Substitutions in a nanobody designed against a Microbacteriaceae sigma factor

The target was a sigma factor from Microbacteriaceae, possibly a single domain of it: MLEGMVIDGLEIPDDGTTRVDRVGVLLGRIAEGDESAFARLYDLLSPRVFGLIVATVGDRAQSERVLQDVFLEVWRAAARFAPAGERGRPWVLAIAQRRAADAATA

The starting nanobody, numbered sequentially rather than by an antibody scheme, was: EVQLQASGGGFVQPGGSLRLSCAASGSISSLFAVGWFRQAPGKEREFVSAITTRPSGRSYYADSVKGRFTISRDNSKNTVYLQMNSLRAEDTATYYCAPTLFFGRPPSYSYWGQGTQVTVSS

This is the structural model for those sequences.
């Protein structure tokens, strides 16, 4: 786990007991329009998100379109991420799960 | 779901100019960015330029077109433009516009509609 590390220039608490929410940090910066943070979030999560989508949708071309739609929603909705009650990775994966399910039943 | 359609291609002599248009079926502000891509026969599709849709909008260019091409947008017309100056034979390609999330990477899915042909020859 990442303890006491700097991520994208942000200091991480180093108390030995707290996991840094890397995705949540990036989402906070994305909410402020940070395009570099958005690109880094995509690089970090898109393989896992794509795997989830393919497992639900099957078709590769449709799955890639859903992947783009997921991250577009992340970009537009990042300001609604509430770090006090949520962690970033599950928040992103929930969007992915919902959009994949919607695409599979369309 | 916003659909994008490229137009404005044509025949031009080396050194000439063309302006391409990418018309959207809805608000381009609902996208992250609009990108221009091109494909010459027998070659891979490649990134040309992109513009983000925020009010301050940032523009990005492939090295091969920097200084010659200018991307812009008109949100009131839901249209992105590519001004291509000092055209060269190697700019000959079919040009496409598409939503994009990341610059320098063509989308890997078949989101490509009908492109617009640009032909630069003597």
């Amino acid at each position: 786990m990442l303890e006491g590390m700097v991520i994208d220039g942000l200091e991480i608490p180093d108390d030995g007991t707290t996991r840094v929410d890397r995705v949540g940090v990036l989402l906070g910066r994305i909410a402020e329009g940070d395009e570099s943070a958005f690109a880094r979030l995509y690089d970090l999560l898109s393989p896992r998100v794509f795997g989830l989508i393919v497992a639900t949708v099957g078709d590769r071309a449709q799955s890639e379109r859903v992947l783009q739609d997921v991250f577009l929603e992340v970009w537009r909705a990042a300001a609604r991420f509430a770090p006090a009650g949520e962690r970033g990775r599950p928040w992103v994966l929930a969007i992915a799960q919902r959009r994949a399910a919607d695409a599979a039943t369309a | 779901e916003v659909q994008l359609q490229a137009s404005g291609g044509g025949f031009v002599q080396p050194g000439g100019s063309l302006r391409l248009s990418c018309a959207a079926s809805g608000s381009i502000s609902s996208l992250f960015a609009v990108g221009w891509f091109r494909q010459a026969p027998g070659k891979e599709r490649e990134f040309v330029s992109a513009i983000t849709t925020r009010p301050s909008g940032r523009s990005y260019y492939a090295d091969s077109v920097k200084g010659r091409f200018t991307i812009s947008r008109d949100n009131s017309k839901n249209t992105v433009y590519l001004q291509m100056n000092s055209l060269r034979a190697e700019d000959t390609a079919t040009y496409y516009c598409a939503p994009t999330l990341f610059f320098g990477r063509p989308p890997s899915y078949s989101y490509w509609g009908q492109g617009t042909q640009v032909t630069v020859s003597s």

All structures and outcomes here were computed rather than measured, with each substitution judged by how a model rated the predicted interface.

Trial 1 made S30→A + F32→T in the binder's CDR1. S30 had a backbone hydrogen bond with target R76, and F32 lay against target E35, F38 and W75. The pair was computed to be unfavorable, so the starting sequence remained the working design. The variant could not be placed reliably on the target. A small threonine probably could not cover the aromatic patch as phenylalanine had, although S30→A may have contributed.

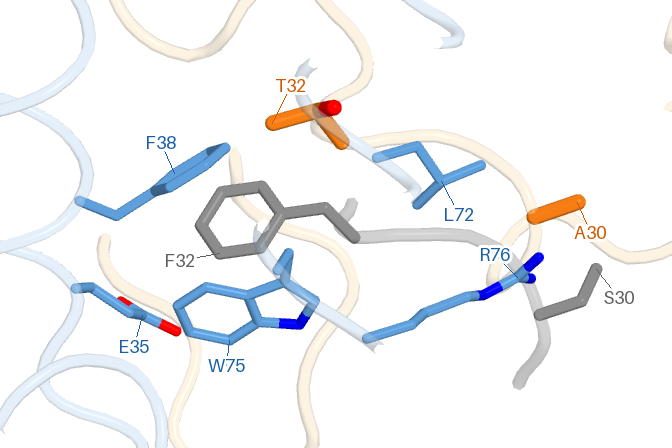
Binder S30→A + F32→T near target E35, F38, W75 and R76, with old side chains gray, new ones orange and target residues blue. Dashes in these pictures mark polar contacts in a single prediction; the discussion ignores those that don't recur across predictions.

Trial 2 combined T52→H in CDR2 with P107→G in CDR3. T52 touched and hydrogen-bonded to target E35, while P107 had no consistent contact. The computed effect was neutral, and neither substitution was kept. H52 engaged E35 as threonine had, and G107 grazed target Y42, E64, L67 and Q68. The binder shifted: its P99 gained a backbone hydrogen bond with target Q68 and its L101 reached target L72, but its Y60 lost a hydrogen bond to target E35. These changes may have cancelled out.

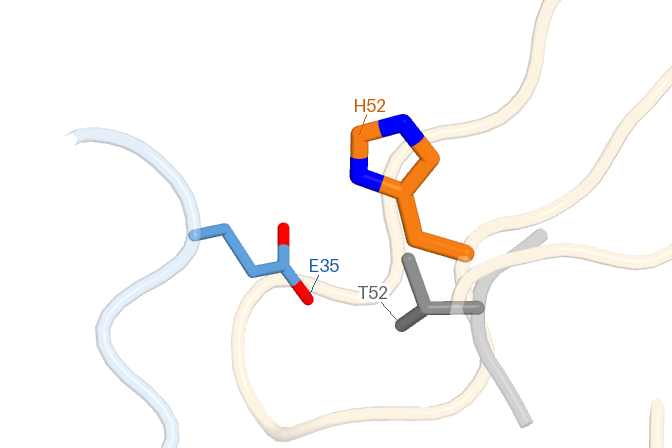
Binder T52→H beside target E35.

Trial 3 introduced F32→W + Y111→K. Binder F32 occupied the patch formed by target E35, F38 and W75, and Y111 in CDR3 brushed target R65. The prediction was unfavorable and gave no dependable arrangement of the complex. Tryptophan may have been too bulky for the patch, or lysine may have been repelled by the positive charge of R65.

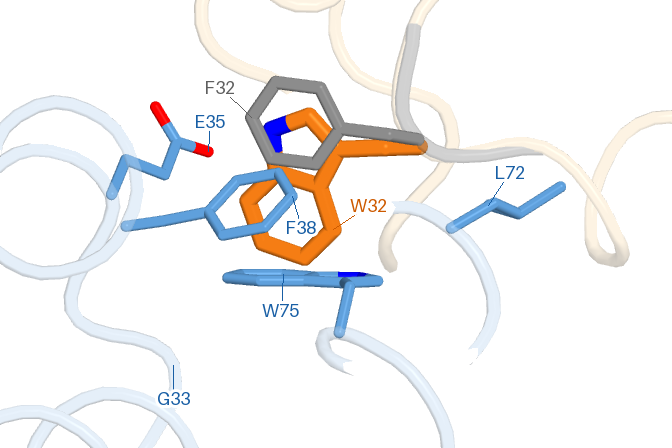
Binder F32→W, overlaid on the earlier design's pose, near target E35, F38, L72 and W75.

Trial 4 changed CDR3 with R105→Y + Y109→S. R105 formed a salt bridge with target D43, and Y109 rested on target E64 and Q68, hydrogen-bonding to the latter. This variant was computed to be unfavorable. Its contacts were uncertain, but it gave up both a complementary charge and a broad ring, and either loss could have mattered.

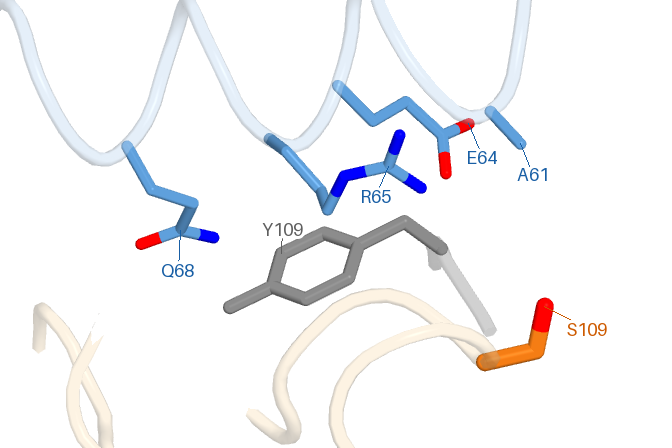
Binder Y109→S near target E64, R65 and Q68.

Trial 5 paired R54→G in CDR2 with S108→P in CDR3. R54 leaned on target W75, and S108 only skimmed target E64. The computed result was unfavorable, with no clear placement of the binder. Arginine can lay its long chain and flat charged end against a tryptophan ring, which glycine cannot do. Proline might also have forced an awkward bend in CDR3.

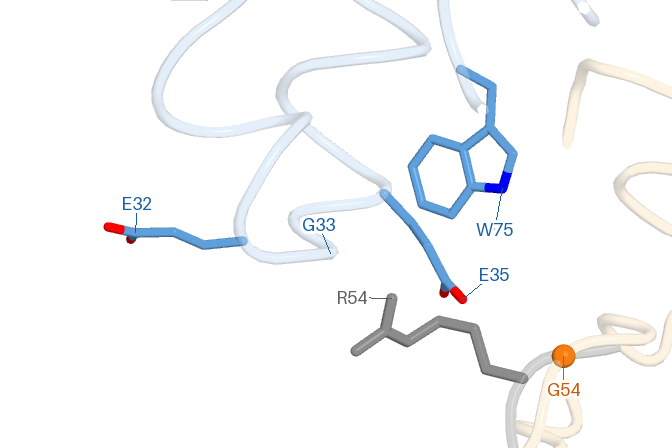
Binder R54→G near target E32, G33, E35 and W75.

Trial 6 tested L31→I + Y109→D. L31 in CDR1 made slight contact with target L72, and binder Y109 lay across target E64 and Q68. The substitutions were predicted to be unfavorable, and the complex was poorly defined. Aspartate would have put a negative charge near E64, a plausible penalty that could not be separated from any effect of isoleucine.

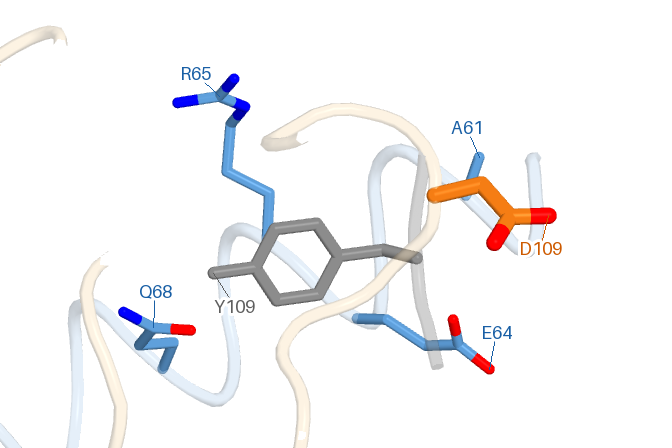
Binder Y109→D, overlaid on the earlier design's pose, near target E64, R65 and Q68.

Trial 7 made F103→P + P107→G, at CDR3 positions that had no consistent contact with the target. The pair was computed to be strongly favorable and entered the working design. P103 still had no stable partner, but G107 formed a backbone hydrogen bond with target Y42. Elsewhere, binder R54 met target G33, binder R105 settled against target Y42, and binder S110 hydrogen-bonded to target Q68. Proline restricts a backbone and glycine frees it, so relocating the rigid point probably helped the loop fit. P107→G had brought no net gain in trial 2, which suggested that the accompanying substitution mattered.

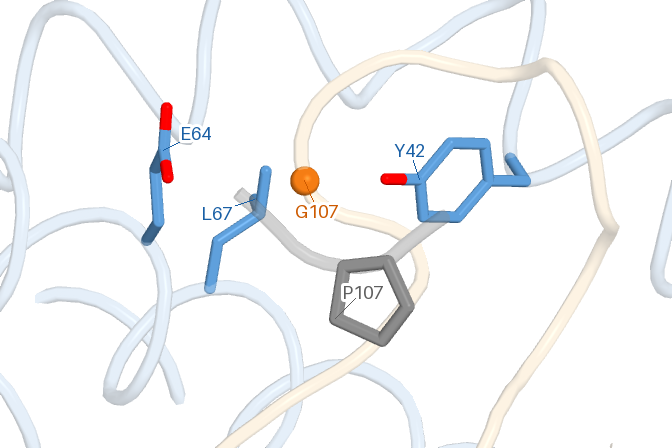
Binder P107→G near target Y42, E64 and L67, with the old binder overlaid on the new pose.

Trial 8 applied F32→I + R54→V to the new working design. Binder F32 touched target E35, F38 and W75, and binder R54 touched target G33 and W75. The computed effect was strongly unfavorable, and the binder had no trustworthy position. Both replacements are hydrophobic, but their short, branched shapes probably matched W75 less well than the flat groups they replaced.

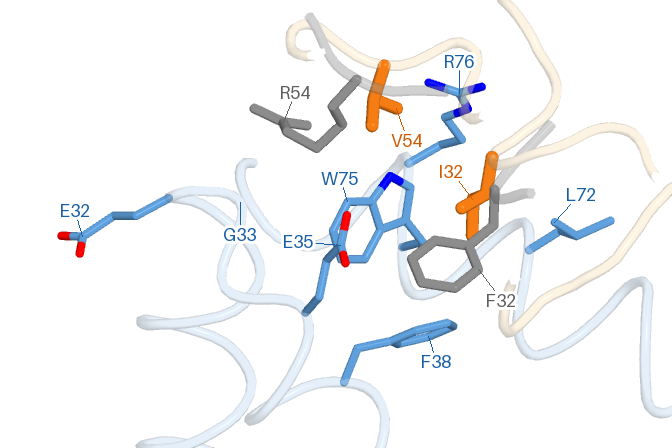
Binder F32→I + R54→V near target G33, E35, F38 and W75.

Trial 9 introduced R105→N + S108→G. Binder R105 lay against target Y42 and paired with target D43, while binder S108 lightly touched target Y42 and Q68. The variant was computed to be markedly unfavorable. N105 merely grazed Y42, with no salt bridge, and G108 skimmed target E64 and R65. Asparagine lacks arginine's reach and charge, the likeliest explanation, though glycine may also have loosened the loop.

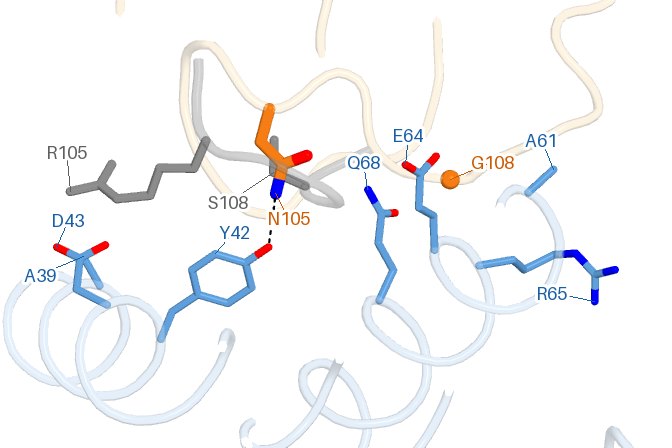
Binder R105→N + S108→G near target Y42, D43, E64, R65 and Q68.

Trial 10 combined T52→H + Y109→T. Binder T52 touched and hydrogen-bonded to target E35, and binder Y109 by now only brushed target Q68. The prediction was favorable, and both substitutions joined the working design. H52 and T109 made the same contacts as their predecessors, while binder S110 gained packing against target R65 and lost a hydrogen bond to Q68. These contacts did not clearly explain the gain.

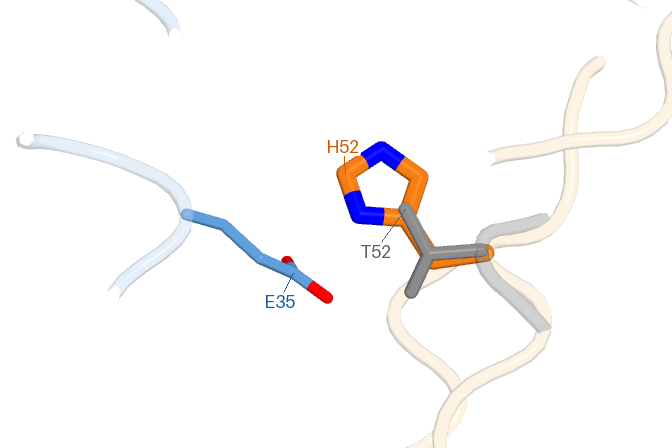
Binder T52→H next to target E35.

Trial 11 made H52→G + T109→Y. Binder H52 held target E35 through packing and a hydrogen bond, and binder T109 grazed target Q68. The computed outcome was strongly unfavorable. G52 lost hold of E35, Y109 still only grazed Q68, and binder S110 lost its packing on target E64 and its hydrogen bonds with E64 and Q68. This variant differed from the trial 7 design only at position 52, and the drop exceeded the gain in trial 10, suggesting that a side chain able to bond to E35 mattered.

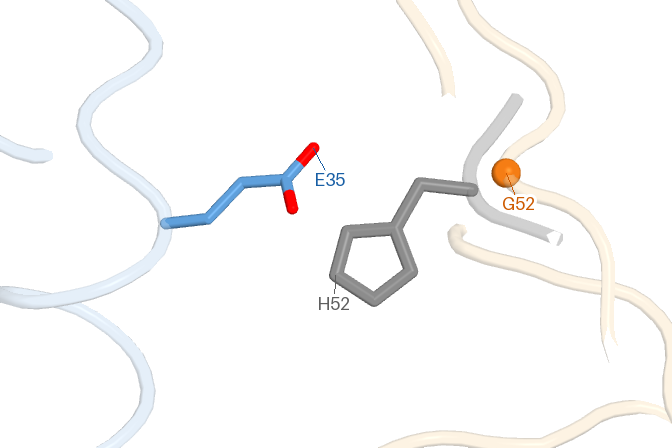
Binder H52→G beside target E35.

Trial 12 tested F32→L + G107→A. Binder F32 sat on target E35, F38 and W75, and binder G107 lightly contacted target Y42, E64, L67 and Q68. Together they were computed to be highly unfavorable, and no reliable complex emerged. Leucine may have been a poor substitute for a flat ring, or alanine's methyl group may have hindered the loop's turn.

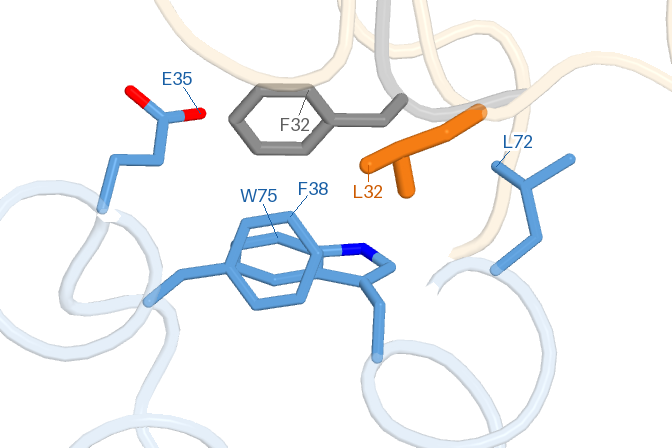
Binder F32→L near target E35, F38, L72 and W75.

Trial 13 paired R54→G with the reversion P103→F. Binder R54 rested against target G33 and W75, whereas binder P103 had no lasting contact. The prediction was strongly unfavorable and left the binder's position unresolved. As in trial 5, removing the arginine could have cost packing on W75, but losing the proline might equally have undone a useful CDR3 shape.

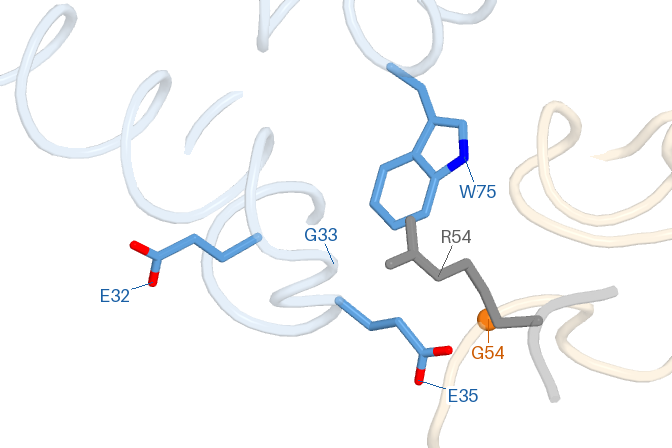
Binder R54→G beside target G33, E35 and W75.

Trial 14 changed CDR3 with P106→L + Y111→F. P106 had a backbone hydrogen bond with target Y42, and Y111 just reached target Q68. The pair was computed to be very unfavorable. L106 kept the bond and added packing against target F50 and L67, but F111 had no steady partner, and binder S110 lost its hydrogen bonds with target E64 and Q68. The extra hydrophobic contact apparently did not make up for disruption farther along the loop.

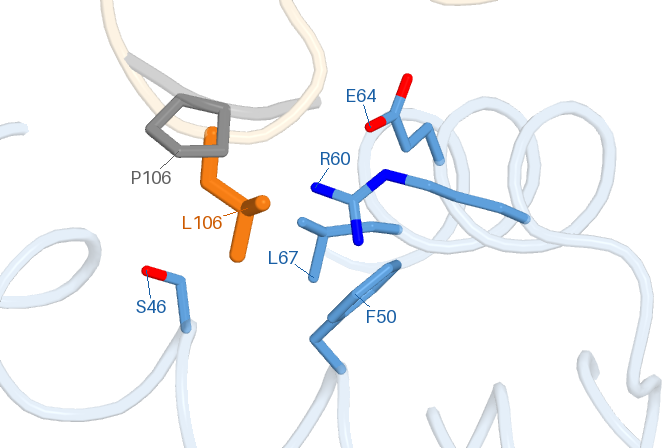
Binder P106→L near target F50, E64 and L67.

Trial 15 introduced L101→K + R105→L in CDR3. L101 nestled against target F38, Y42 and Q68, and R105 lay on target Y42 while forming its salt bridge with target D43. A strongly unfavorable effect was computed, without a credible placement. Lysine probably brought charge into a largely nonpolar site, while leucine at 105 could not pair with D43.

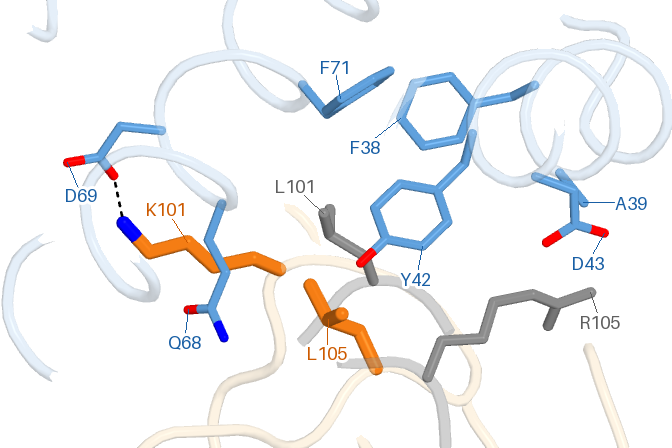
Binder L101→K + R105→L near target F38, Y42, D43 and Q68.

Trial 16 made H52→S + S110→A. Binder H52 touched and bonded to target E35. Binder S110 contacted target E64, R65 and Q68, hydrogen-bonding to the backbone of E64 and, through its own backbone, to Q68. The computed result was essentially unchanged, and the working design stayed as it was. S52 preserved the E35 bond, while A110 kept the Q68 bond and packing on E64 and R65. New contacts from binder R54 to target E35 and from the binder S108 backbone to target Y42 may have offset the lost E64 bond.

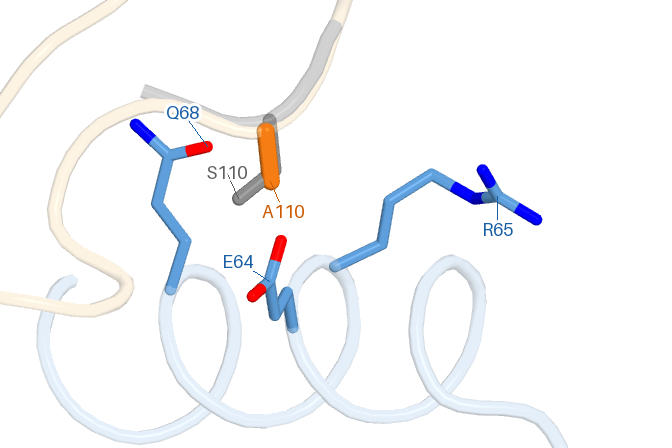
Binder S110→A near target E64, R65 and Q68.

Trial 17 tested F102→Y + S108→T in CDR3. F102 fitted against target F38, A39 and Y42, and S108 had a backbone hydrogen bond with target Q68. The variant was computed to be strongly unfavorable, and its contacts could not be assigned. Tyrosine's hydroxyl may have been unwelcome on that nonpolar surface, or threonine's branch may have crowded the loop.

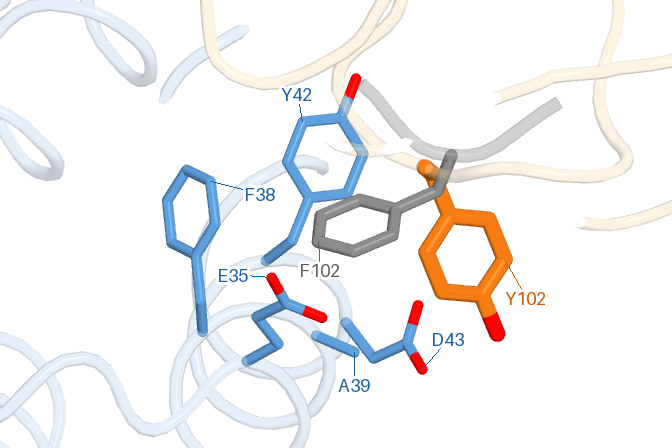
Binder F102→Y, overlaid on the earlier design's pose, near target F38, A39 and Y42.

The best design overall came from trial 10 and carried T52→H + F103→P + P107→G + Y109→T. It was computed to be far more favorable than the start, with a confidently predicted interface. Its sequence was: EVQLQASGGGFVQPGGSLRLSCAASGSISSLFAVGWFRQAPGKEREFVSAIHTRPSGRSYYADSVKGRFTISRDNSKNTVYLQMNSLRAEDTATYYCAPTLFPGRPGSTSYWGQGTQVTVSS

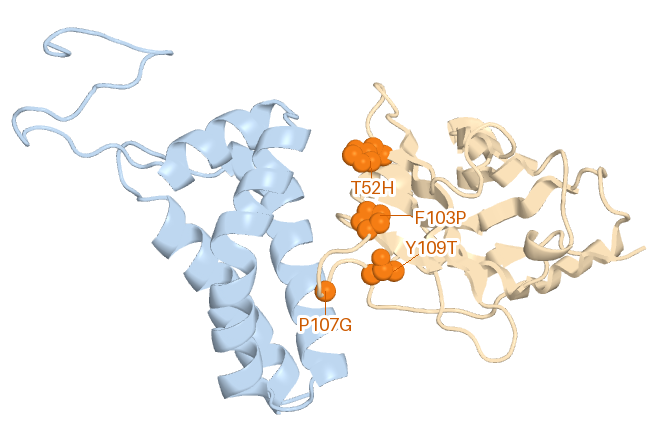
The whole final complex, with the target pale blue, the binder pale orange and side chains that differ from the start shown as orange spheres.

The predictions favored a binder that covered the aromatic residues on the target's helices. Binder F32 lay on target F38 and W75, binder R54 on target W75, and binder L101 and F102 on target F38 and Y42. Around this core, they favored arginine at binder position 105 for target Y42 and D43, and a hydrogen-bonding side chain at binder position 52 for target E35, a role that histidine, threonine and serine all filled.

They also favored a CDR3 with proline at 103 and glycine at 107. In that loop, the backbone of binder P106 bonded to target Y42, and those of binder P99, S108 and S110 bonded to target Q68. Threonine at binder position 109 and a small residue at 110 were compatible with this arrangement.

The predictions disfavored variants that replaced binder F32, even with other hydrophobic residues, shortened binder R54 or R105, removed the side chain at 52, added polarity at 101 or 102, or disturbed the CDR3 backbone bonds. Because the substitutions came in pairs, these preferences were better supported as a pattern than at any single position.